Interviewer: The target is a bacterial DUF7698 domain-containing protein, or possibly one domain of it. What is the site like?

Designer: It spans helices and loops, mixing aromatic side chains with charged and polar ones.

Interviewer: Here is the target sequence: MTRIELLDKAAENGTRFKDIDINPTFGAAYFYSIDAGNDLINFAEVIWDYDIDPILENCKRLGISEFTISSTFSSLITTIAELQKKGCTLDGLTEINSRYDDWKTGKKERIPAFKMSIAK

And the starting minibinder: NSGLTPRERRKEQLRREIEIARERIAYVQRKITQLENRLAYGTFESEDDREEAELELYFSKVDLNNYQKLLAKVQRELAQ

Predicted complex (target, then binder):
């Protein structure tokens, strides 16, 4: 699947990525998820409290209703709790391709992540 | 024996988080350099490909700033 095909898939409601005001943390997660070859956008590690509402608005505008979240940092539980307060549902555990390859080998590690759904 | 107190175990976790944050910063810095070189000296098959690279560079710089903030936060917590 090409990067362009992945961008088109994420714009399910006909809204193009570059036609909306993209929160920068959302934008980084979007591109890195495509590069890692993940089927769902994955939010890794750094989501500040003030990013949550803009991220969810970006998902709504683009027709994204599911995502994953992963972290090695202790703040993950708090972030999941805040997402649930905003109406997201924790669907369970899954595995995804990490955004961080071994730079020398280019090999992508499989890591655990939480799958979440956004209320319609 | 393995007799770490809760405080000592917390500090060890913070040190591990600092190492991980530094690895993330280094990774993102290499990505930024790669994108900057591609935009300055590379060729693109379409304007859409160039715009995609410019967006990726912009978002990578934001990602770098976010990891730098995370590193600073964890370093402050360790100093407590």
């Amino acid at each position: 699947m090409t990067r362009i095909e992945l961008l088109d898939k994420a714009a399910e409601n006909g809204t193009r990525f570059k036609d909306i005001d993209i929160n920068p943390t959302f934008g980084a997660a979007y591109f890195y998820s495509i590069d890692a070859g993940n089927d769902l956008i994955n939010f890794a590690e750094v989501i500040w409290d003030y990013d949550i509402d803009p991220i969810l608005e970006n998902c709504k505008r683009l027709g994204i209703s599911e995502f994953t979240i992963s972290s090695t940092f202790s703040s993950l539980i708090t972030t999941i709790a805040e997402l649930q307060k905003k109406g997201c549902t924790l669907d369970g555990l899954t595995e995804i391709n990490s955004r961080y390859d071994d730079w020398k080998t280019g090999k992508k590690e499989r890591i655990p992540a939480f799958k979440m759904s956004i209320a319609k | 024996n393995s007799g770490l107190t809760p405080r000592e175990r917390r500090k060890e976790q913070l040190r591990r988080e600092i190492e991980i944050a530094r690895e993330r910063i280094a990774y993102v810095q290499r990505k930024i350099t790669q994108l900057e070189n591609r935009l300055a000296y590379g060729t693109f098959e379409s304007e859409d490909d160039r715009e995609e690279a410019e967006l990726e560079l912009y978002f990578s710089k934001v990602d770098l700033n976010n990891y730098q903030k995370l590193l600073a936060k964890v370093q402050r917590e360790l100093a407590q």

Designer: That binder, which meets the target with two helices, is our first baseline: the best design so far, on which each variant is built. All structures and binding effects here are computed predictions, not measurements.

Interviewer: Is mutating binder arginine 24 to valine a gain, a loss or neutral for binding?

Designer: A predicted loss. Arg24, on the first helix, forms a salt bridge with target Glu45 and rests against target Tyr100. Valine cannot pair charges, and the binder's placement becomes uncertain.

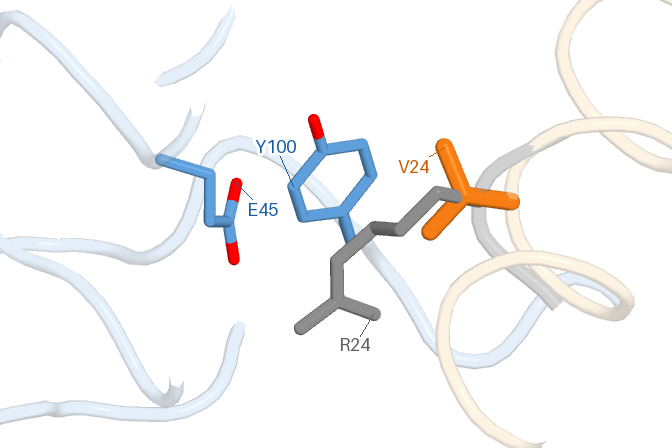
Arginine 24 to valine, overlaid on the baseline pose, with the old side chain gray, the new orange, and target Glu45 and Tyr100 blue. The close-ups each come from a single predicted structure, whose polar contacts are dashed; the text follows the consensus of the predictions, so the two can differ.

Interviewer: Is the effect of arginine 24 to methionine positive, negative or null?

Designer: Strongly negative for predicted affinity, with no reliable pose. Methionine is long but uncharged, so reach alone seems insufficient.

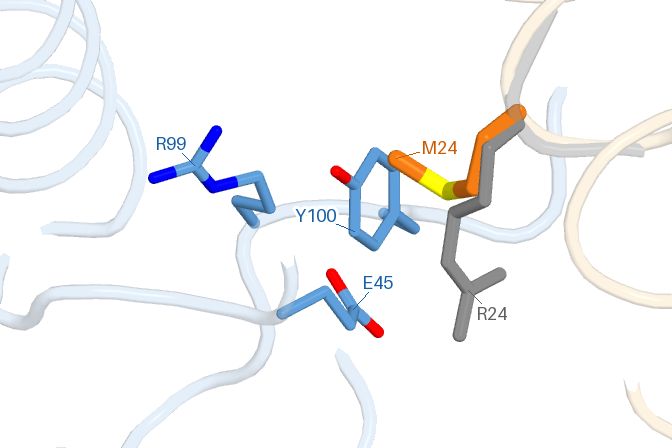
Arginine 24 to methionine, overlaid near target Glu45, Arg99 and Tyr100.

Interviewer: Good or bad: arginine 24 to isoleucine with tyrosine 27 to serine?

Designer: Very bad, as modelled. Binder Tyr27 touches target Tyr100 and hydrogen-bonds to target Arg99's backbone. The variant cannot be placed confidently, and either mutation could be responsible.

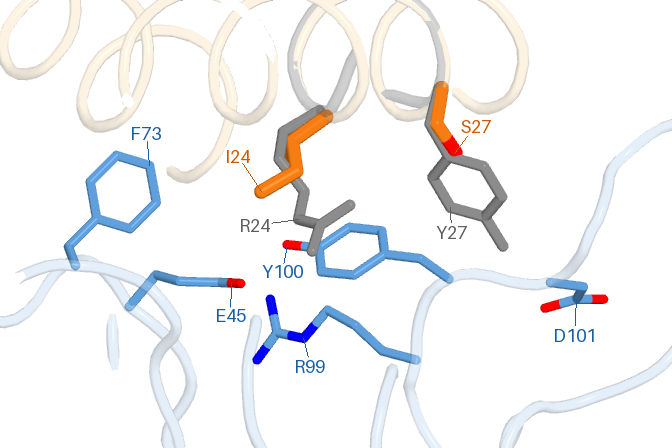
Arginine 24 to isoleucine and tyrosine 27 to serine, overlaid near target Glu45, Arg99 and Tyr100.

Interviewer: Should I expect glutamate 52 to leucine to change binding?

Designer: Expect it roughly intact. This second-helix position keeps touching target Phe31 but loses its salt bridge to target Arg3, which appears dispensable. The baseline keeps glutamate.

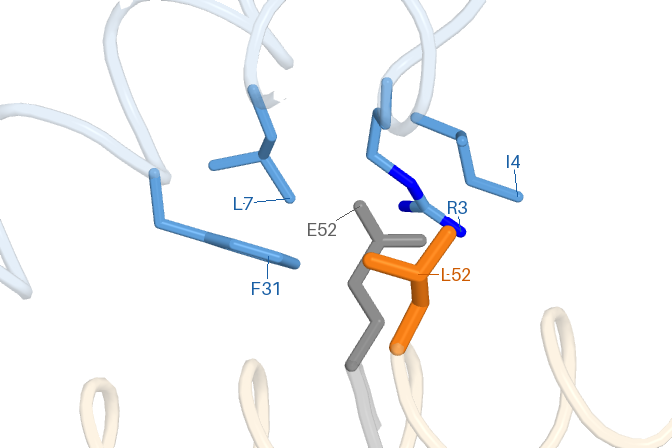
Glutamate 52 to leucine, near target Arg3 and Phe31.

Interviewer: How would you label arginine 24 to alanine?

Designer: A large predicted loss, without a dependable pose. A methyl group presumably replaces neither the bridge to target Glu45 nor the packing against target Tyr100.

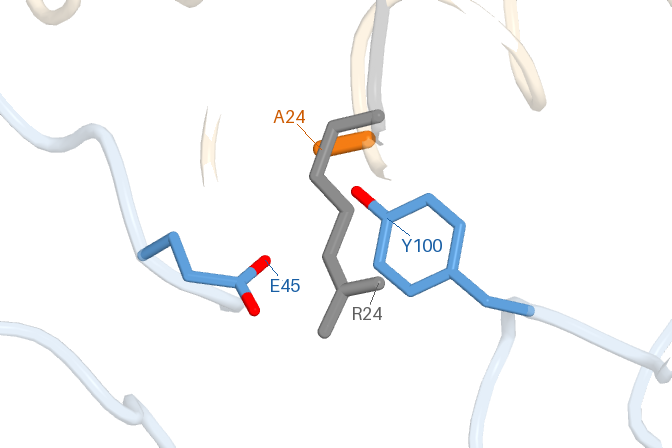
Arginine 24 to alanine, overlaid near target Glu45 and Tyr100.

Interviewer: What is the effect of alanine 21 to tyrosine with valine 62 to tryptophan?

Designer: Negative for computed affinity. Binder Ala21 sits against target Phe73, and binder Val62 against target Pro24. Big rings may crowd these spots, but the pose is uncertain and neither mutation is isolated.

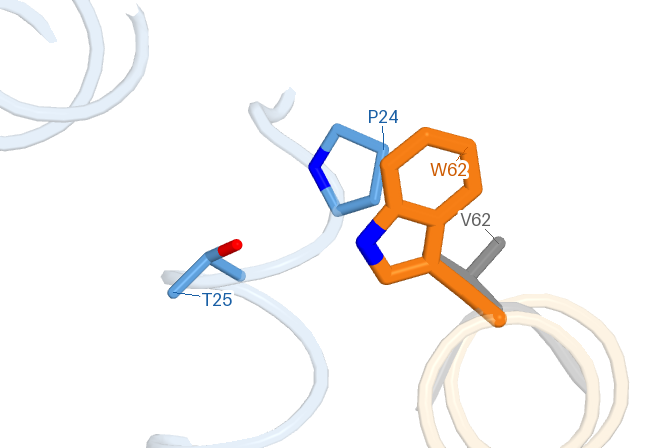
Valine 62 to tryptophan, near target Pro24 and Thr25.

Interviewer: Good or bad: alanine 21 to lysine with glutamate 51 to arginine?

Designer: Bad, in the prediction. One brings charge beside target Phe73; the other reverses a charge paired with target Lys18. Either might hurt, though no trustworthy pose shows how.

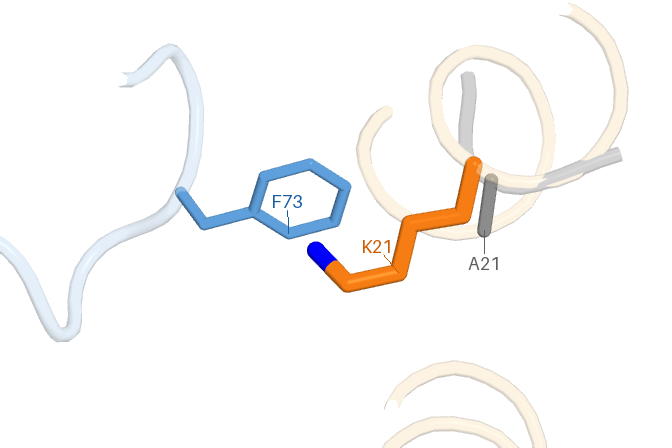
Alanine 21 to lysine, overlaid near target Phe73.

Interviewer: Should arginine 24 to phenylalanine with tyrosine 67 to leucine leave binding intact?

Designer: Expect a change, much for the worse. Binder Tyr67 hydrogen-bonds to target Glu45 and Tyr100, the partners of binder Arg24. Neither replacement offers such polar contacts, and the placement is unresolved.

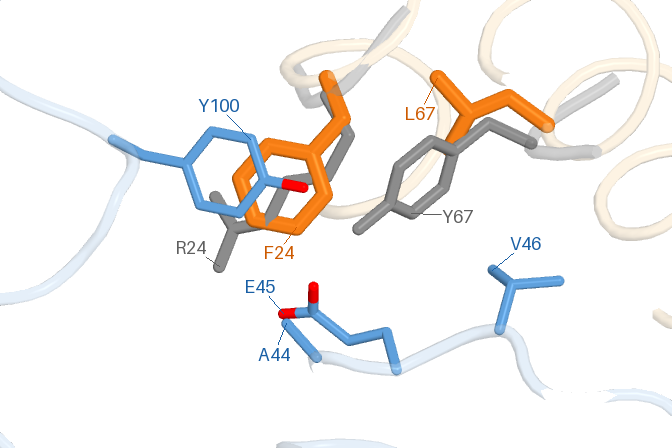
Arginine 24 to phenylalanine and tyrosine 67 to leucine, overlaid near target Glu45, Val46 and Tyr100.

Interviewer: Gain, loss or neutral: glutamate 17 to valine with lysine 31 to asparagine?

Designer: A large computed loss. On the first helix, Glu17 touches target Phe73 and hydrogen-bonds to target Ser74's backbone, while binder Lys31 pairs with target Asp35. No clear pose emerges, and the effects cannot be separated.

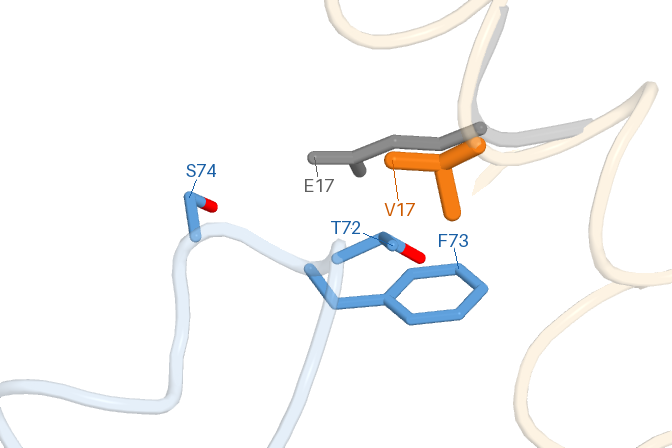
Glutamate 17 to valine, overlaid near target Phe73 and Ser74.

Interviewer: Is glutamate 17 to methionine positive, negative or null?

Designer: Strongly negative, as predicted, with uncertain placement. Methionine could plausibly cover target Phe73, so the hydrogen bond to target Ser74 may be what is missing.

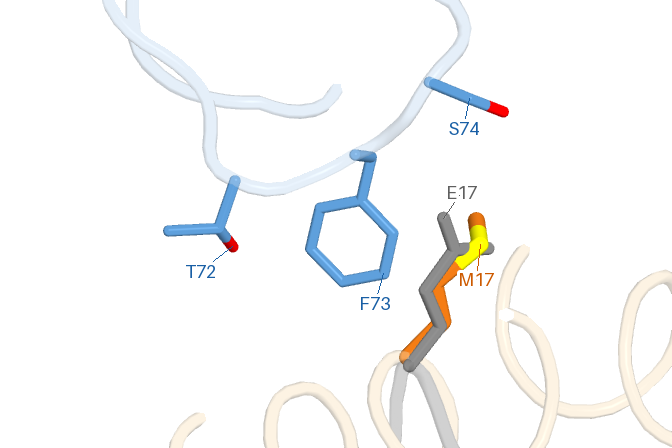
Glutamate 17 to methionine, overlaid near target Phe73 and Ser74.

Interviewer: Good or bad: leucine 55 to methionine with glutamate 56 to aspartate?

Designer: Good for predicted binding, and both enter the baseline. On the second helix, Met55 keeps contact with target Phe31 and adds target Phe17. The shorter Asp56 stays against target Phe31 and near the like-charged target Asp35, but loses glutamate's bridge to target Arg3. This variant alone cannot assign the credit.

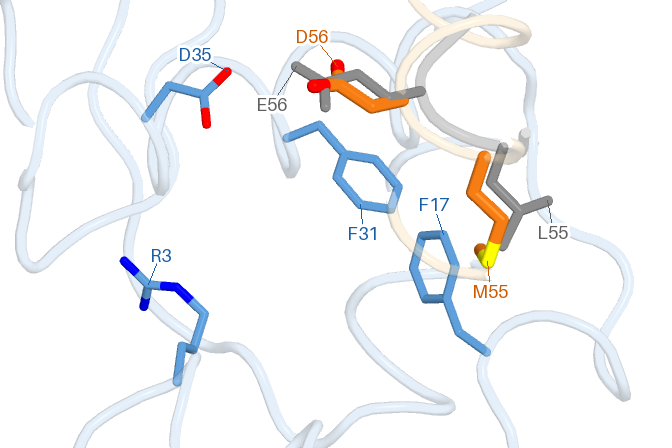
Leucine 55 to methionine and glutamate 56 to aspartate, near target Arg3, Phe17, Phe31 and Asp35.

Interviewer: Should I expect tyrosine 58 to phenylalanine to change binding?

Designer: Expect a change for the better, and it is carried forward. Tyrosine only grazes target Pro24, and phenylalanine makes no lasting contact, so local contacts don't explain it. Elsewhere, binder Lys31 and Asp56 gain hydrogen bonds to target Tyr32, while links to target Lys18 and Arg99's backbone disappear. The binder may settle differently.

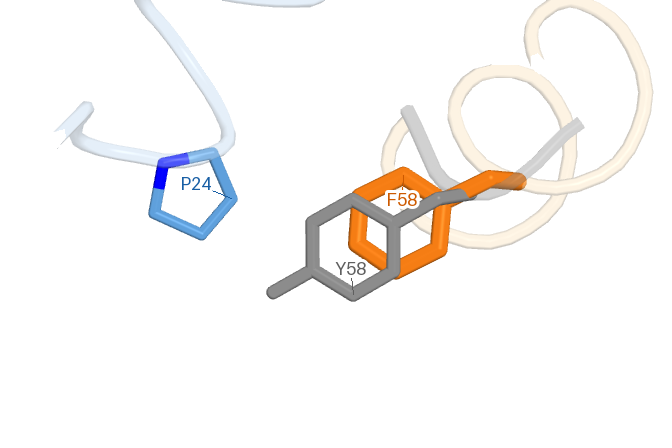
Tyrosine 58 to phenylalanine, near target Pro24.

Interviewer: How would you label returning aspartate 56 to glutamate?

Designer: A large predicted loss, so aspartate stays. Glutamate still touches target Phe31, but hydrogen bonds to target Tyr32 vanish here, from binder Lys31 and from binder Ser60's backbone. With charge unchanged, the extra length probably disturbs that fit.

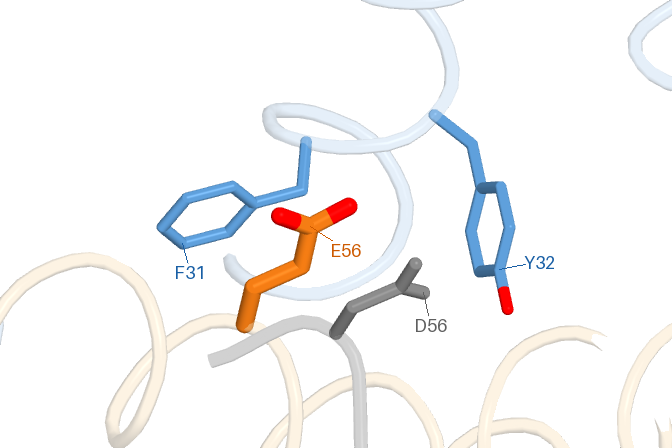
Aspartate 56 to glutamate, near target Phe31 and Tyr32.

Interviewer: Is the effect of leucine 70 to methionine positive, negative or null?

Designer: Positive for modelled affinity, making a new baseline. Leucine, late in the second helix, contacts target Trp48 and Phe73; methionine also reaches target Val46. Its flexible, unbranched chain may fit this hydrophobic patch better.

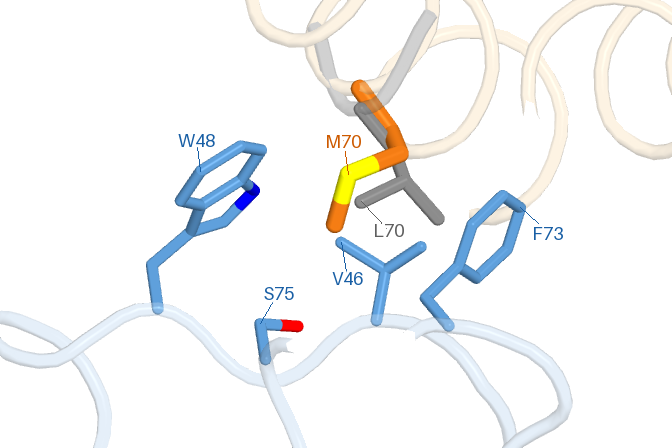
Leucine 70 to methionine, near target Val46, Trp48 and Phe73.

Interviewer: Good or bad: glutamate 23 to methionine?

Designer: Neither, by prediction, so it is not kept. Neither side chain steadily engages the target from this first-helix position.

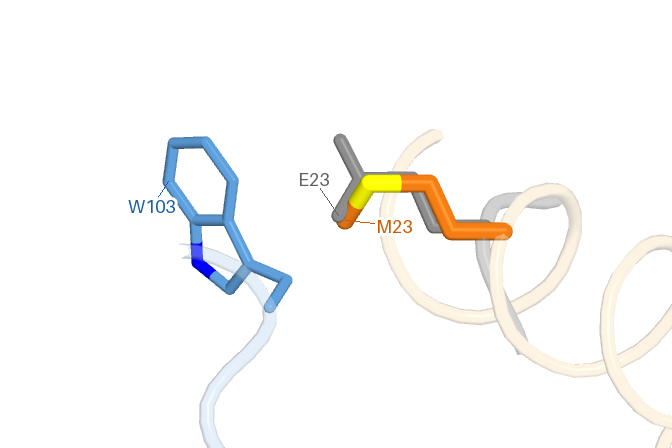
Glutamate 23 to methionine, with target Trp103.

Interviewer: Should aspartate 63 to arginine with tyrosine 67 to histidine leave binding intact?

Designer: Expect it to become far worse. Binder position 63 trades its salt bridge with target Arg99 for contacts with target Tyr32 and Tyr100. Binder His67 keeps target Glu45 but loses target Val46, Phe73 and Tyr100. The reversed charge, the smaller ring or both could be responsible.

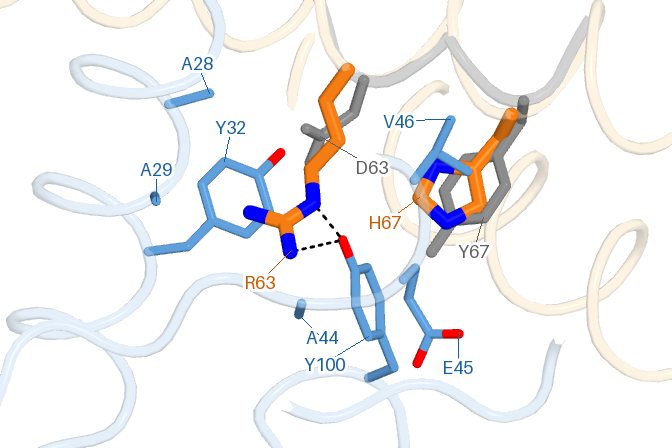
Aspartate 63 to arginine and tyrosine 67 to histidine, near target Tyr32, Glu45, Val46 and Tyr100.

Interviewer: Gain, loss or neutral: glutamate 17 to leucine?

Designer: A large modelled loss, with no convincing pose. Baseline Glu17 hydrogen-bonds to both backbone and side chain of target Ser74. Like valine and methionine, leucine probably cannot fill that polar role.

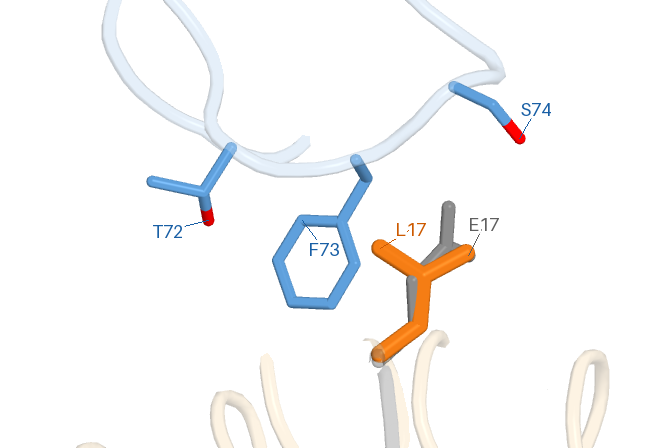
Glutamate 17 to leucine, overlaid near target Phe73 and Ser74.

Interviewer: What is the effect of returning methionine 55 to leucine?

Designer: About null for predicted affinity, so methionine stays. Both touch target Phe31, and leucine adds target Leu7. This suggests binder Asp56 mattered more in the earlier paired gain.

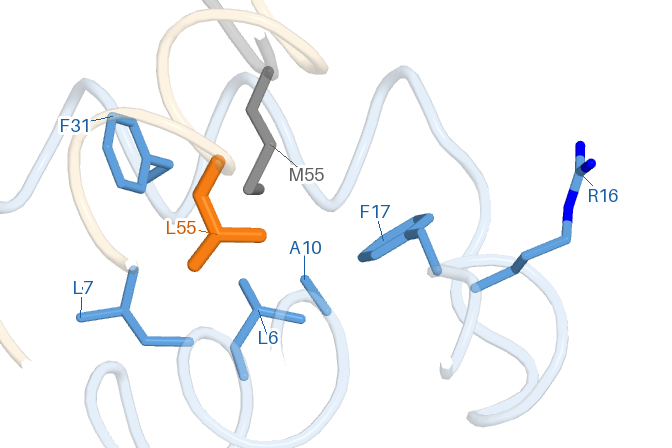
Methionine 55 to leucine, near target Leu7, Phe17 and Phe31.

Interviewer: Which design is best overall?

Designer: The one combining leucine 55 to methionine, glutamate 56 to aspartate, tyrosine 58 to phenylalanine and leucine 70 to methionine. It is predicted to bind far better than the start, with a confidently modelled interface.

Its sequence is: NSGLTPRERRKEQLRREIEIARERIAYVQRKITQLENRLAYGTFESEDDREEAEMDLFFSKVDLNNYQKMLAKVQRELAQ

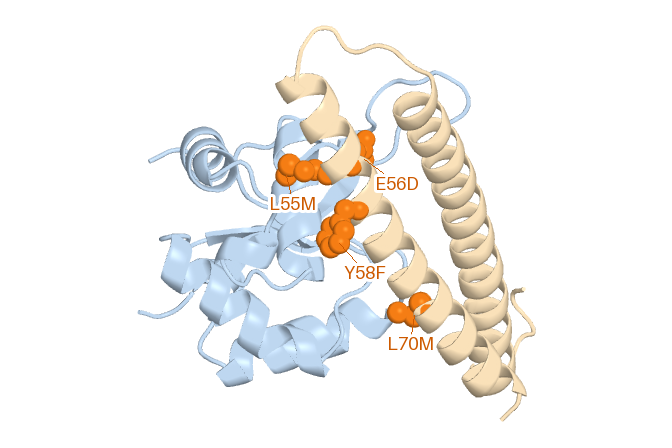
The final complex, with the target pale blue, the binder pale orange and the mutated side chains as orange spheres.

Interviewer: So what does this target want from a binder?

Designer: On the first helix, the predictions favor glutamate at 17 to hydrogen-bond with target Ser74, and arginine at 24 to pair with target Glu45. On the second, they favor a short aspartate at 56 beside target Tyr32, and methionine at 70 against target Val46, Trp48 and Phe73. Phenylalanine beats tyrosine at 58, while 55 accepts methionine or leucine. Binder Phe59 packs broadly around target Phe31, though no variant probes it.

Avoid nonpolar replacements at 17 and 24, and a longer acid at 56. More tentatively, since the evidence comes from paired mutations, the predictions favor keeping 21 and 62 small, aspartate at 63 facing target Arg99, and tyrosine at 67 against target Tyr100.